# Designing a nanobody against archaeal ribonuclease P protein component 1

Target sequence: MQLNRKDVIRSELIGTTIKIVDSKNPSLIGNEGKIIDETKNSFKIAYNDKTKVVLKEQITFDIKFKNQTIRVDGKLFVGKPEDRIKK

Starting nanobody, numbered sequentially along its chain: EVQLQASGGGLVQPGGSLRLSCAASGIDIDDYFMSWYRQAPGKQREVVATILKNLLLIYQDSVEGRFTISRDMAKNTVYLQMNSLKPEDTAVYFCNADLVSEPGVEYWGQGTQVTVSS

Here is the predicted structure of the unmutated complex.
Amino acid sequence: MQLNRKDVIRSELIGTTIKIVDSKNPSLIGNEGKIIDETKNSFKIAYNDKTKVVLKEQITFDIKFKNQTIRVDGKLFVGKPEDRIKK
Amino acid sequence: EVQLQASGGGLVQPGGSLRLSCAASGIDIDDYFMSWYRQAPGKQREVVATILKNLLLIYQDSVEGRFTISRDMAKNTVYLQMNSLKPEDTAVYFCNADLVSEPGVEYWGQGTQVTVSS
């Protein structure tokens, strides 16, 4: 049975730990935290004792999932889960 | 008729490099999850890397940092650059296209053999 690669883009990411690996805002690069809230255009990310709201379109981030590394351009997650697959 | 033509395999020593190519016809690769799978003798076929529109890249952890999946839209072609090859990378490699809009609509290429040994 093979892992379904499509589950990532159809899922809400709340509860997922991500690492920002690229951004036009270089102060975000290297930040690793848990997504605690998500809007159409943004993630709210918890880092230790702080939170930060980042625009999805401004970041590229990594997710670790089982024995895979998934690198995502945040533009792919703009919009609701049901709308993402159409693009 | 949909065709995925995989090429670029060969025999290399450990630490060597190869670049696999998957030239697609009959589909626009921009509409598909494009993947490389591999299968060693007696083992299950496993996904190695997947790309969607340069926006989503998925690597099996055993190849992350060593292999790079990429695309050339002008040639409708997907590549797998394989660096720092190890004997455990020895397998037949297959190109796969899986339609984003309709799960289960898949196409497979013929395999290309990669052998890593002294």

All structures and binding outcomes here come from computation, not measurement.

## The nanobody's CDR1 and CDR2

What does F33->G, in CDR1, do to binding?

Prediction: affinity falls sharply relative to the starting design, which is the incumbent. F33 rests against the target's K6 and I9, whereas the variant has no reliable pose. Glycine has no side chain, so it probably leaves that surface uncovered.

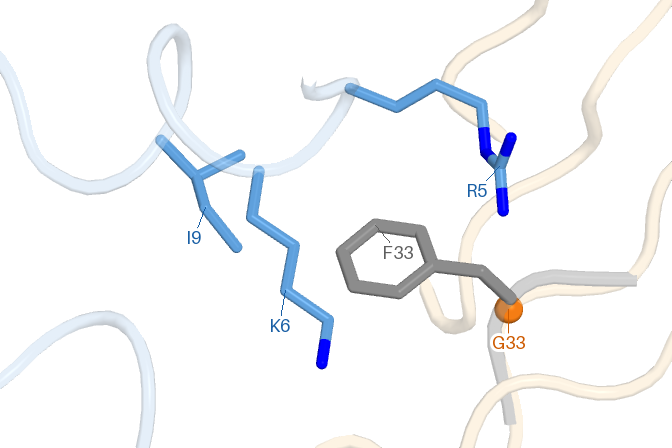
F33->G laid onto the incumbent's pose near the target's R5, K6 and I9, with the old side chain gray, the new residue orange and target residues blue. These views use one predicted model apiece and draw its polar contacts as dashes; the text counts only contacts that most of the models share.

How does I58->K, in CDR2, fare?

Prediction: affinity drops steeply. I58 nestles against the target's R5, Q68 and I70, and with lysine the complex cannot be modelled confidently. A positive charge is likely unwelcome between an arginine and a hydrophobic side chain.

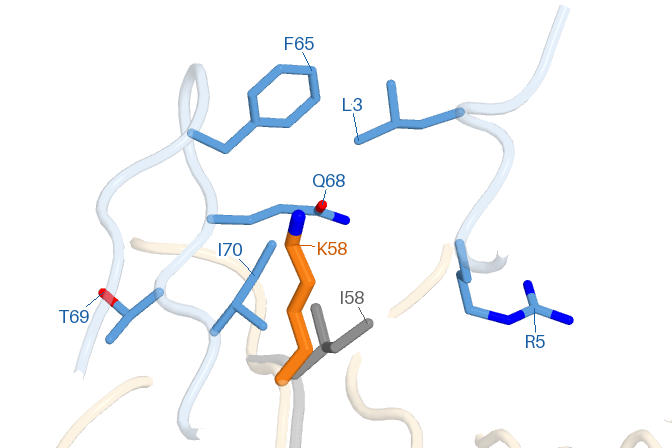
I58->K laid onto the incumbent's pose near the target's L3, R5, Q68 and I70.

What follows from L55->G, also in CDR2?

Prediction: a large loss of affinity. L55 forms a backbone hydrogen bond with the target's D73 and lies against D73 and L76. The variant's placement is uncertain. Glycine could still make that bond, which points to lost packing or added flexibility as the cause.

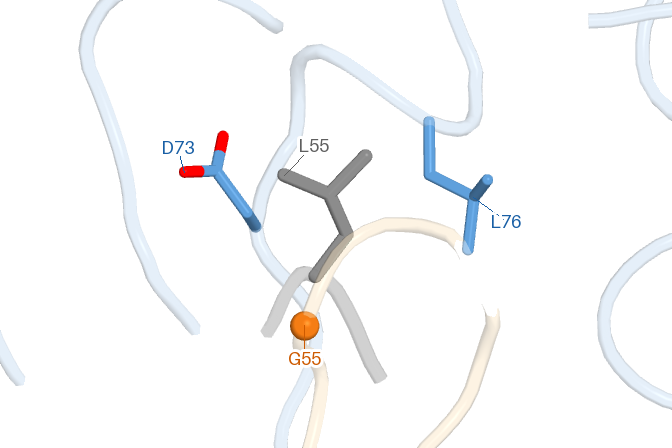
L55->G laid onto the incumbent's pose beside the target's D73 and L76.

Back in CDR1, what is the effect of F33->I?

Prediction: affinity falls. Isoleucine touches the target's R5 and K6, where phenylalanine touches K6 and I9. The side chain is still hydrophobic, but it seems to lack the ring's reach toward I9.

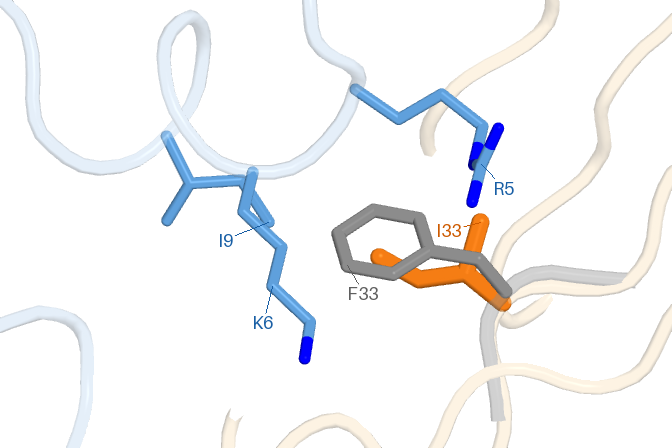
F33->I with the target's R5, K6 and I9.

What happens with L55->D in CDR2?

Prediction: affinity is much lower, and no dependable pose emerges. Aspartate would replace leucine's nonpolar contact with the target's L76 and put a negative charge near the target's D73. Either could be costly.

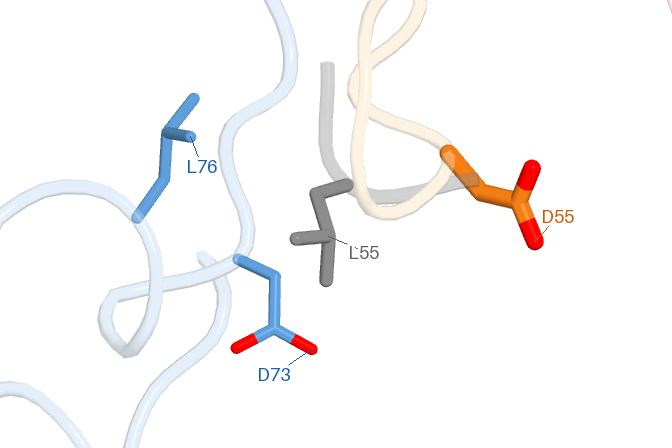
L55->D laid onto the incumbent's pose beside the target's D73 and L76.

And with L55->N at the same position?

Prediction: affinity again falls far, leaving the binding mode unresolved. Asparagine is neutral, so charge repulsion cannot explain all the results here. Glycine, aspartate and asparagine all lack leucine's hydrophobic bulk against the target's D73 and L76, the likeliest shared cause.

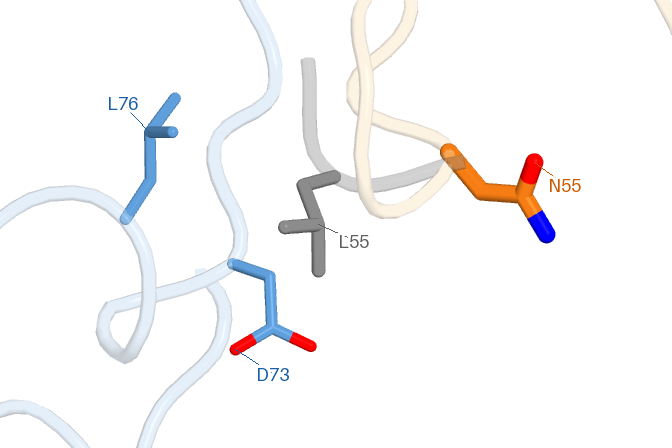
L55->N laid onto the incumbent's pose beside the target's D73 and L76.

How does the complex respond to T50->F in CDR2?

Prediction: affinity declines steeply. T50 both hydrogen-bonds to the target's R5 and sits against it, while the variant cannot be placed with confidence. Phenylalanine has no hydroxyl and may crowd the arginine.

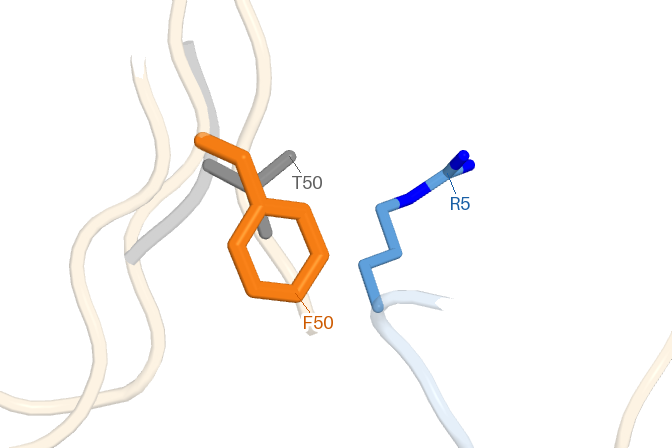
T50->F with the target's R5.

What does L57->V, further along CDR2, bring?

Prediction: a large fall in affinity, with no trustworthy pose. L57 meets the target's R71 through a hydrogen bond between their backbones. Valine can make the same bond, so the contacts do not explain the loss.

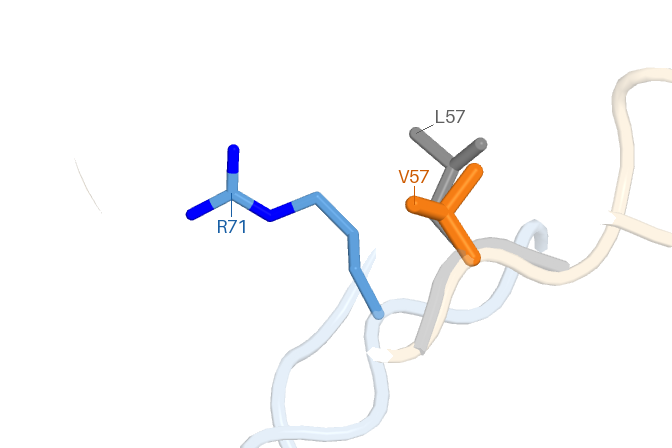
L57->V with the target's R71.

## Around the target's R5, K6 and T69

What is the outcome of D98->L in CDR3?

Prediction: affinity rises, and this variant becomes the incumbent. D98 forms salt bridges with the target's R5 and K6, whereas leucine simply packs against both. Elsewhere on the nanobody, N96 gains a hydrogen bond to R5, E106 a salt bridge with R5, and the backbone of V100 a hydrogen bond to K6, while I58 loses touch with R5.

Arginine and lysine have hydrocarbon stems beneath their charged tips. Leucine plausibly covers those stems while other residues take over the polar work, so giving up a salt bridge need not be a net loss.

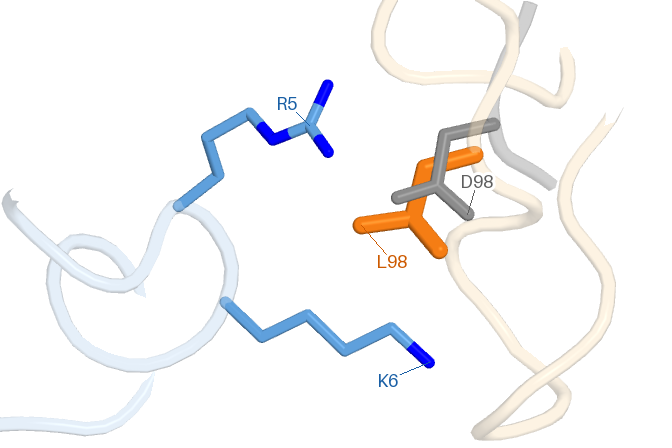
D98->L with the target's R5 and K6.

With L98 in place, what does S35->T in CDR1 do?

Prediction: affinity is about the same, and the incumbent keeps S35. Both side chains hydrogen-bond to the target's R5. The hydroxyl appears to do the job, with threonine's extra methyl making little difference.

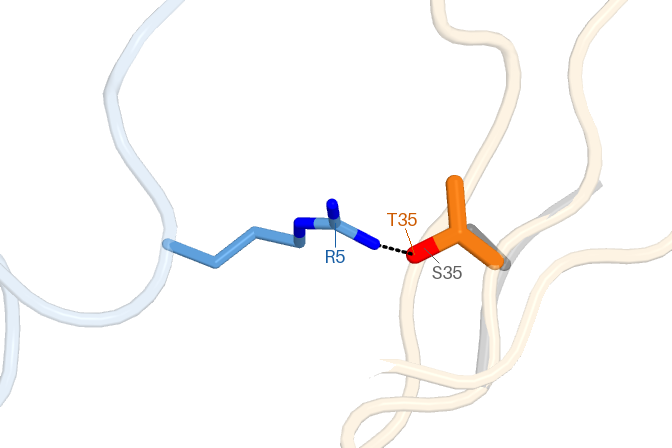
S35->T with the target's R5.

How does Y59->E, in CDR2, compare with the incumbent?

Prediction: affinity falls a long way. Y59 pairs its backbone with that of the target's T69, but the variant's pose is doubtful. Glutamate has the same backbone groups, so losing the ring or adding a charge may be responsible.

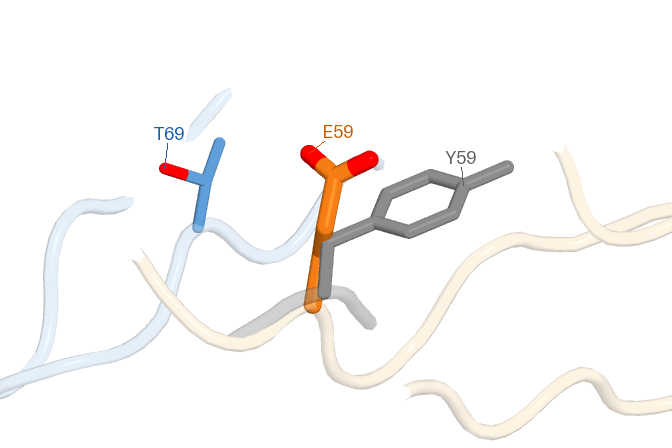
Y59->E laid onto the incumbent's pose beside the target's T69.

What comes of V100->I in CDR3?

Prediction: affinity holds roughly level, so V100 stays. Either residue hydrogen-bonds to the target's K6 through its own backbone, an interaction that one more side-chain carbon apparently leaves undisturbed.

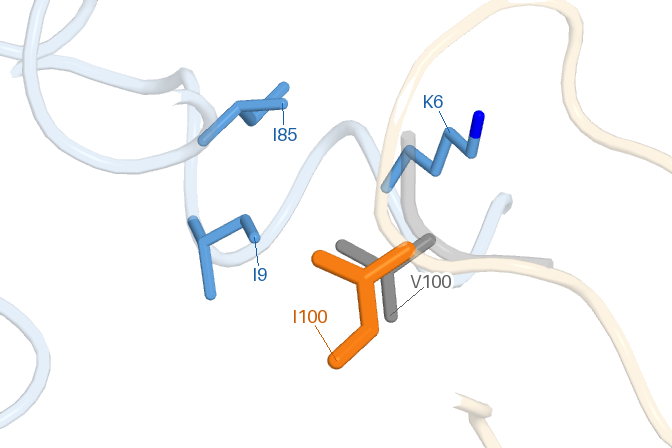
V100->I with the target's K6, I9 and I85.

What about N96->D, also in CDR3?

Prediction: affinity is essentially unchanged, and N96 is retained. The hydrogen bond to the target's R5 becomes a salt bridge. The nanobody's E106 already pairs with that arginine, so a second negative charge may add too little to repay the cost of shedding water.

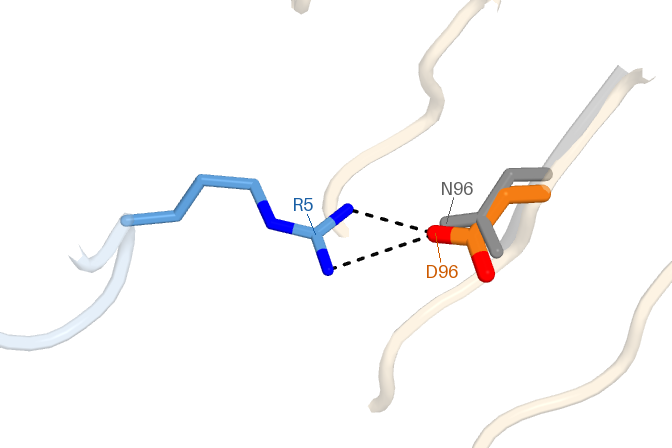
N96->D with the target's R5.

Returning to CDR2, how does T50->I turn out?

Prediction: affinity drops heavily, and the pose becomes unreliable. In the current incumbent, T50 lies against the target's R5 without the earlier hydrogen bond. Isoleucine, like phenylalanine, is larger than threonine and nonpolar, suggesting that this spot suits a small, polar side chain.

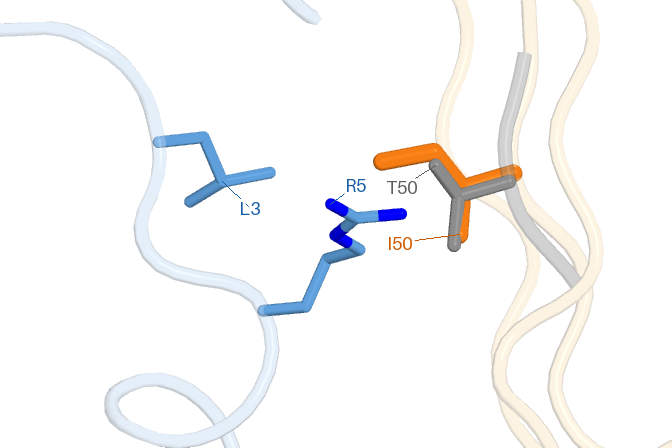
T50->I with the target's L3 and R5.

## CDR2 along the target's strand

What does L57->D do in CDR2?

Prediction: affinity is far lower. L57 bonds to the backbone of the target's R71, and the variant gives no convincing pose. Aspartate might seem a natural partner for arginine, but it is also a poor strand former, which could unsettle the pairing. That would not account for the loss with valine, which favors strands.

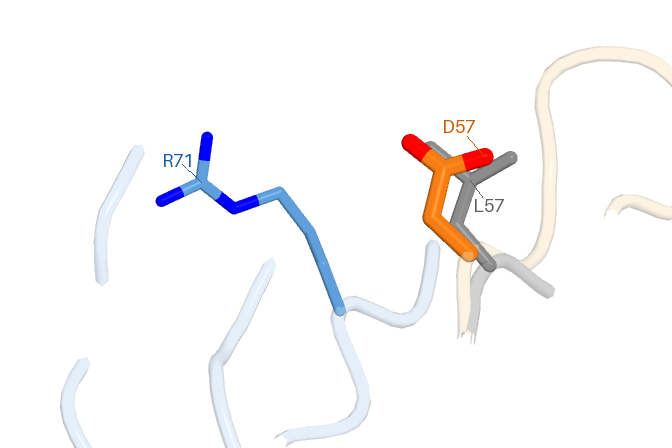
L57->D with the target's R71.

What does L57->F do at the same site?

Prediction: affinity rises, making this variant the incumbent, with both L98 and F57. The backbone bond to the target's R71 persists, and the ring adds no contact of its own. The nanobody's I58 now reaches the target's L3, and its E64 forms a salt bridge with the target's K64, while L56 draws away from the target's V8 and L76. The benefit may therefore be indirect, through a shift in how CDR2 sits.

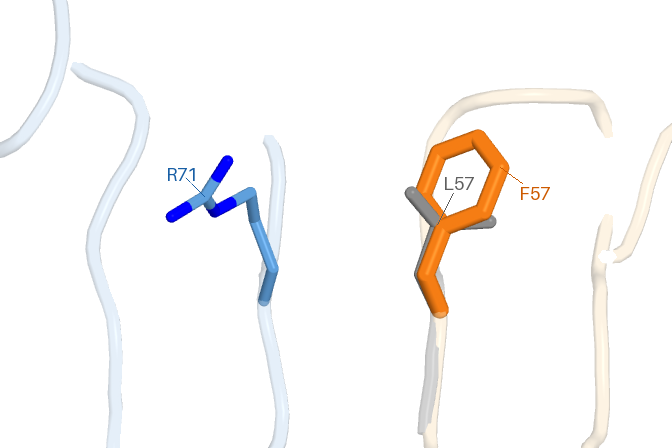
L57->F with the target's R71.

Next door in CDR2, what is the result of L56->K?

Prediction: affinity falls steeply. L56 rests on the target's V72, and with lysine no pose can be trusted. Pressing a charged group against this nonpolar surface is probably unfavorable.

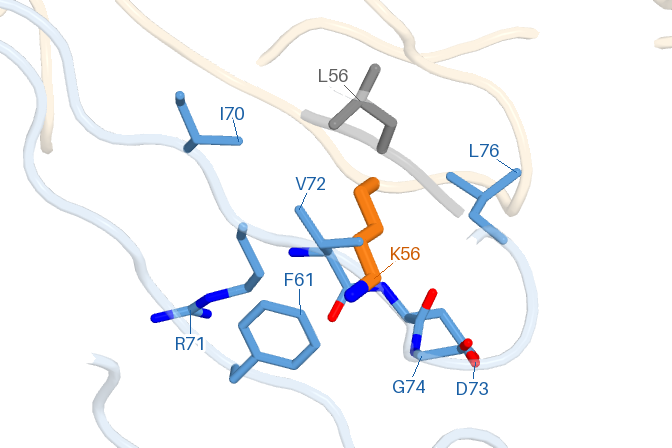
L56->K laid onto the incumbent's pose near the target's I70, V72 and L76.

How does F57->M, in the same stretch, affect binding?

Prediction: a large drop in affinity, although the backbone bond to the target's R71 survives. The nanobody's V47 gains contact with the target's Q2, and L56 regains the target's V8. However, two contacts that arrived with phenylalanine disappear: I58 with the target's L3, and E64 with the target's K64. The ring may support that arrangement in a way flexible methionine cannot.

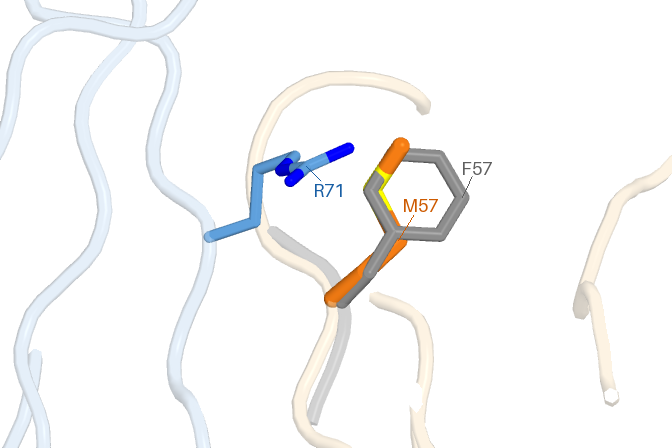
F57->M with the target's R71.

What happens with Y59->W in CDR2?

Prediction: affinity rises, and the variant takes over as the incumbent. Tryptophan keeps tyrosine's backbone bond with the target's T69 and adds packing against T69 and R71. The nanobody's L56 recovers its contacts with the target's V8 and L76, while E64 loses contact with T69. The broader ring plausibly covers more of the target's strand, a reading consistent with the loss seen for glutamate.

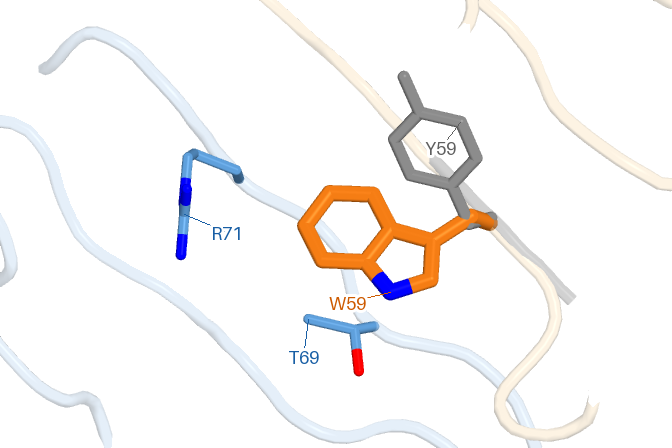
Y59->W with the target's T69 and R71.

## The interface as a whole

The best design carries D98->L + L57->F + Y59->W. Its predicted affinity is far above that of the starting nanobody, and its interface is modelled with confidence.

Final sequence: EVQLQASGGGLVQPGGSLRLSCAASGIDIDDYFMSWYRQAPGKQREVVATILKNLLFIWQDSVEGRFTISRDMAKNTVYLQMNSLKPEDTAVYFCNALLVSEPGVEYWGQGTQVTVSS

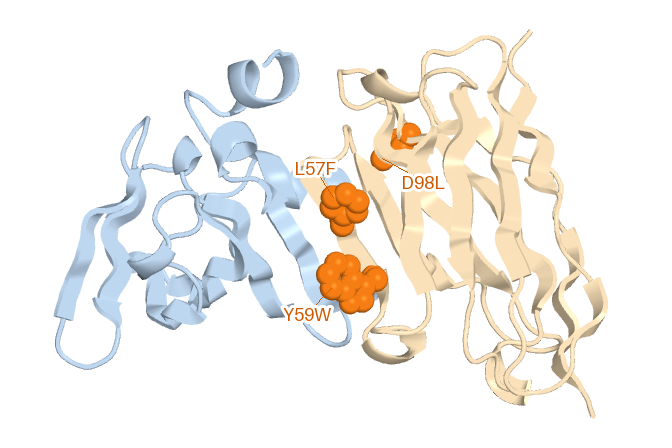
The final complex, with the target pale blue, the nanobody pale orange and the side chains that differ from the start as orange spheres.

The predictions favor a binder that pairs with the target's strand. The nanobody's L55, F57, W59 and D61 make backbone hydrogen bonds with the target's D73, R71, T69 and N67, respectively. Side chains matter greatly along this stretch: hydrophobic residues are preferred at 55, 56 and 58, facing the target's L76, V72 and I70, and tryptophan at 59 covers T69 and R71. Phenylalanine is the best residue tried at 57, though the reason is uncertain.

At the target's helix around R5 and K6, the predictions favor nonpolar cover surrounded by polar partners. The nanobody's F33 spans R5, K6 and I9, and L98 lies against R5 and K6. Its S35, Y37, N96 and E106 bond to R5, while the CDR3 backbone and E102 engage K6. Threonine suits position 50, and conservative mutations at 35, 96 and 100 make little difference.

The changes to avoid, by these predictions, are charged residues at nanobody positions 55 through 59, glycine or asparagine at 55, valine or methionine at 57, loss of the ring at 33, and larger nonpolar residues at 50. Although the target presents many positive charges, none of the acidic substitutions tried improves predicted affinity.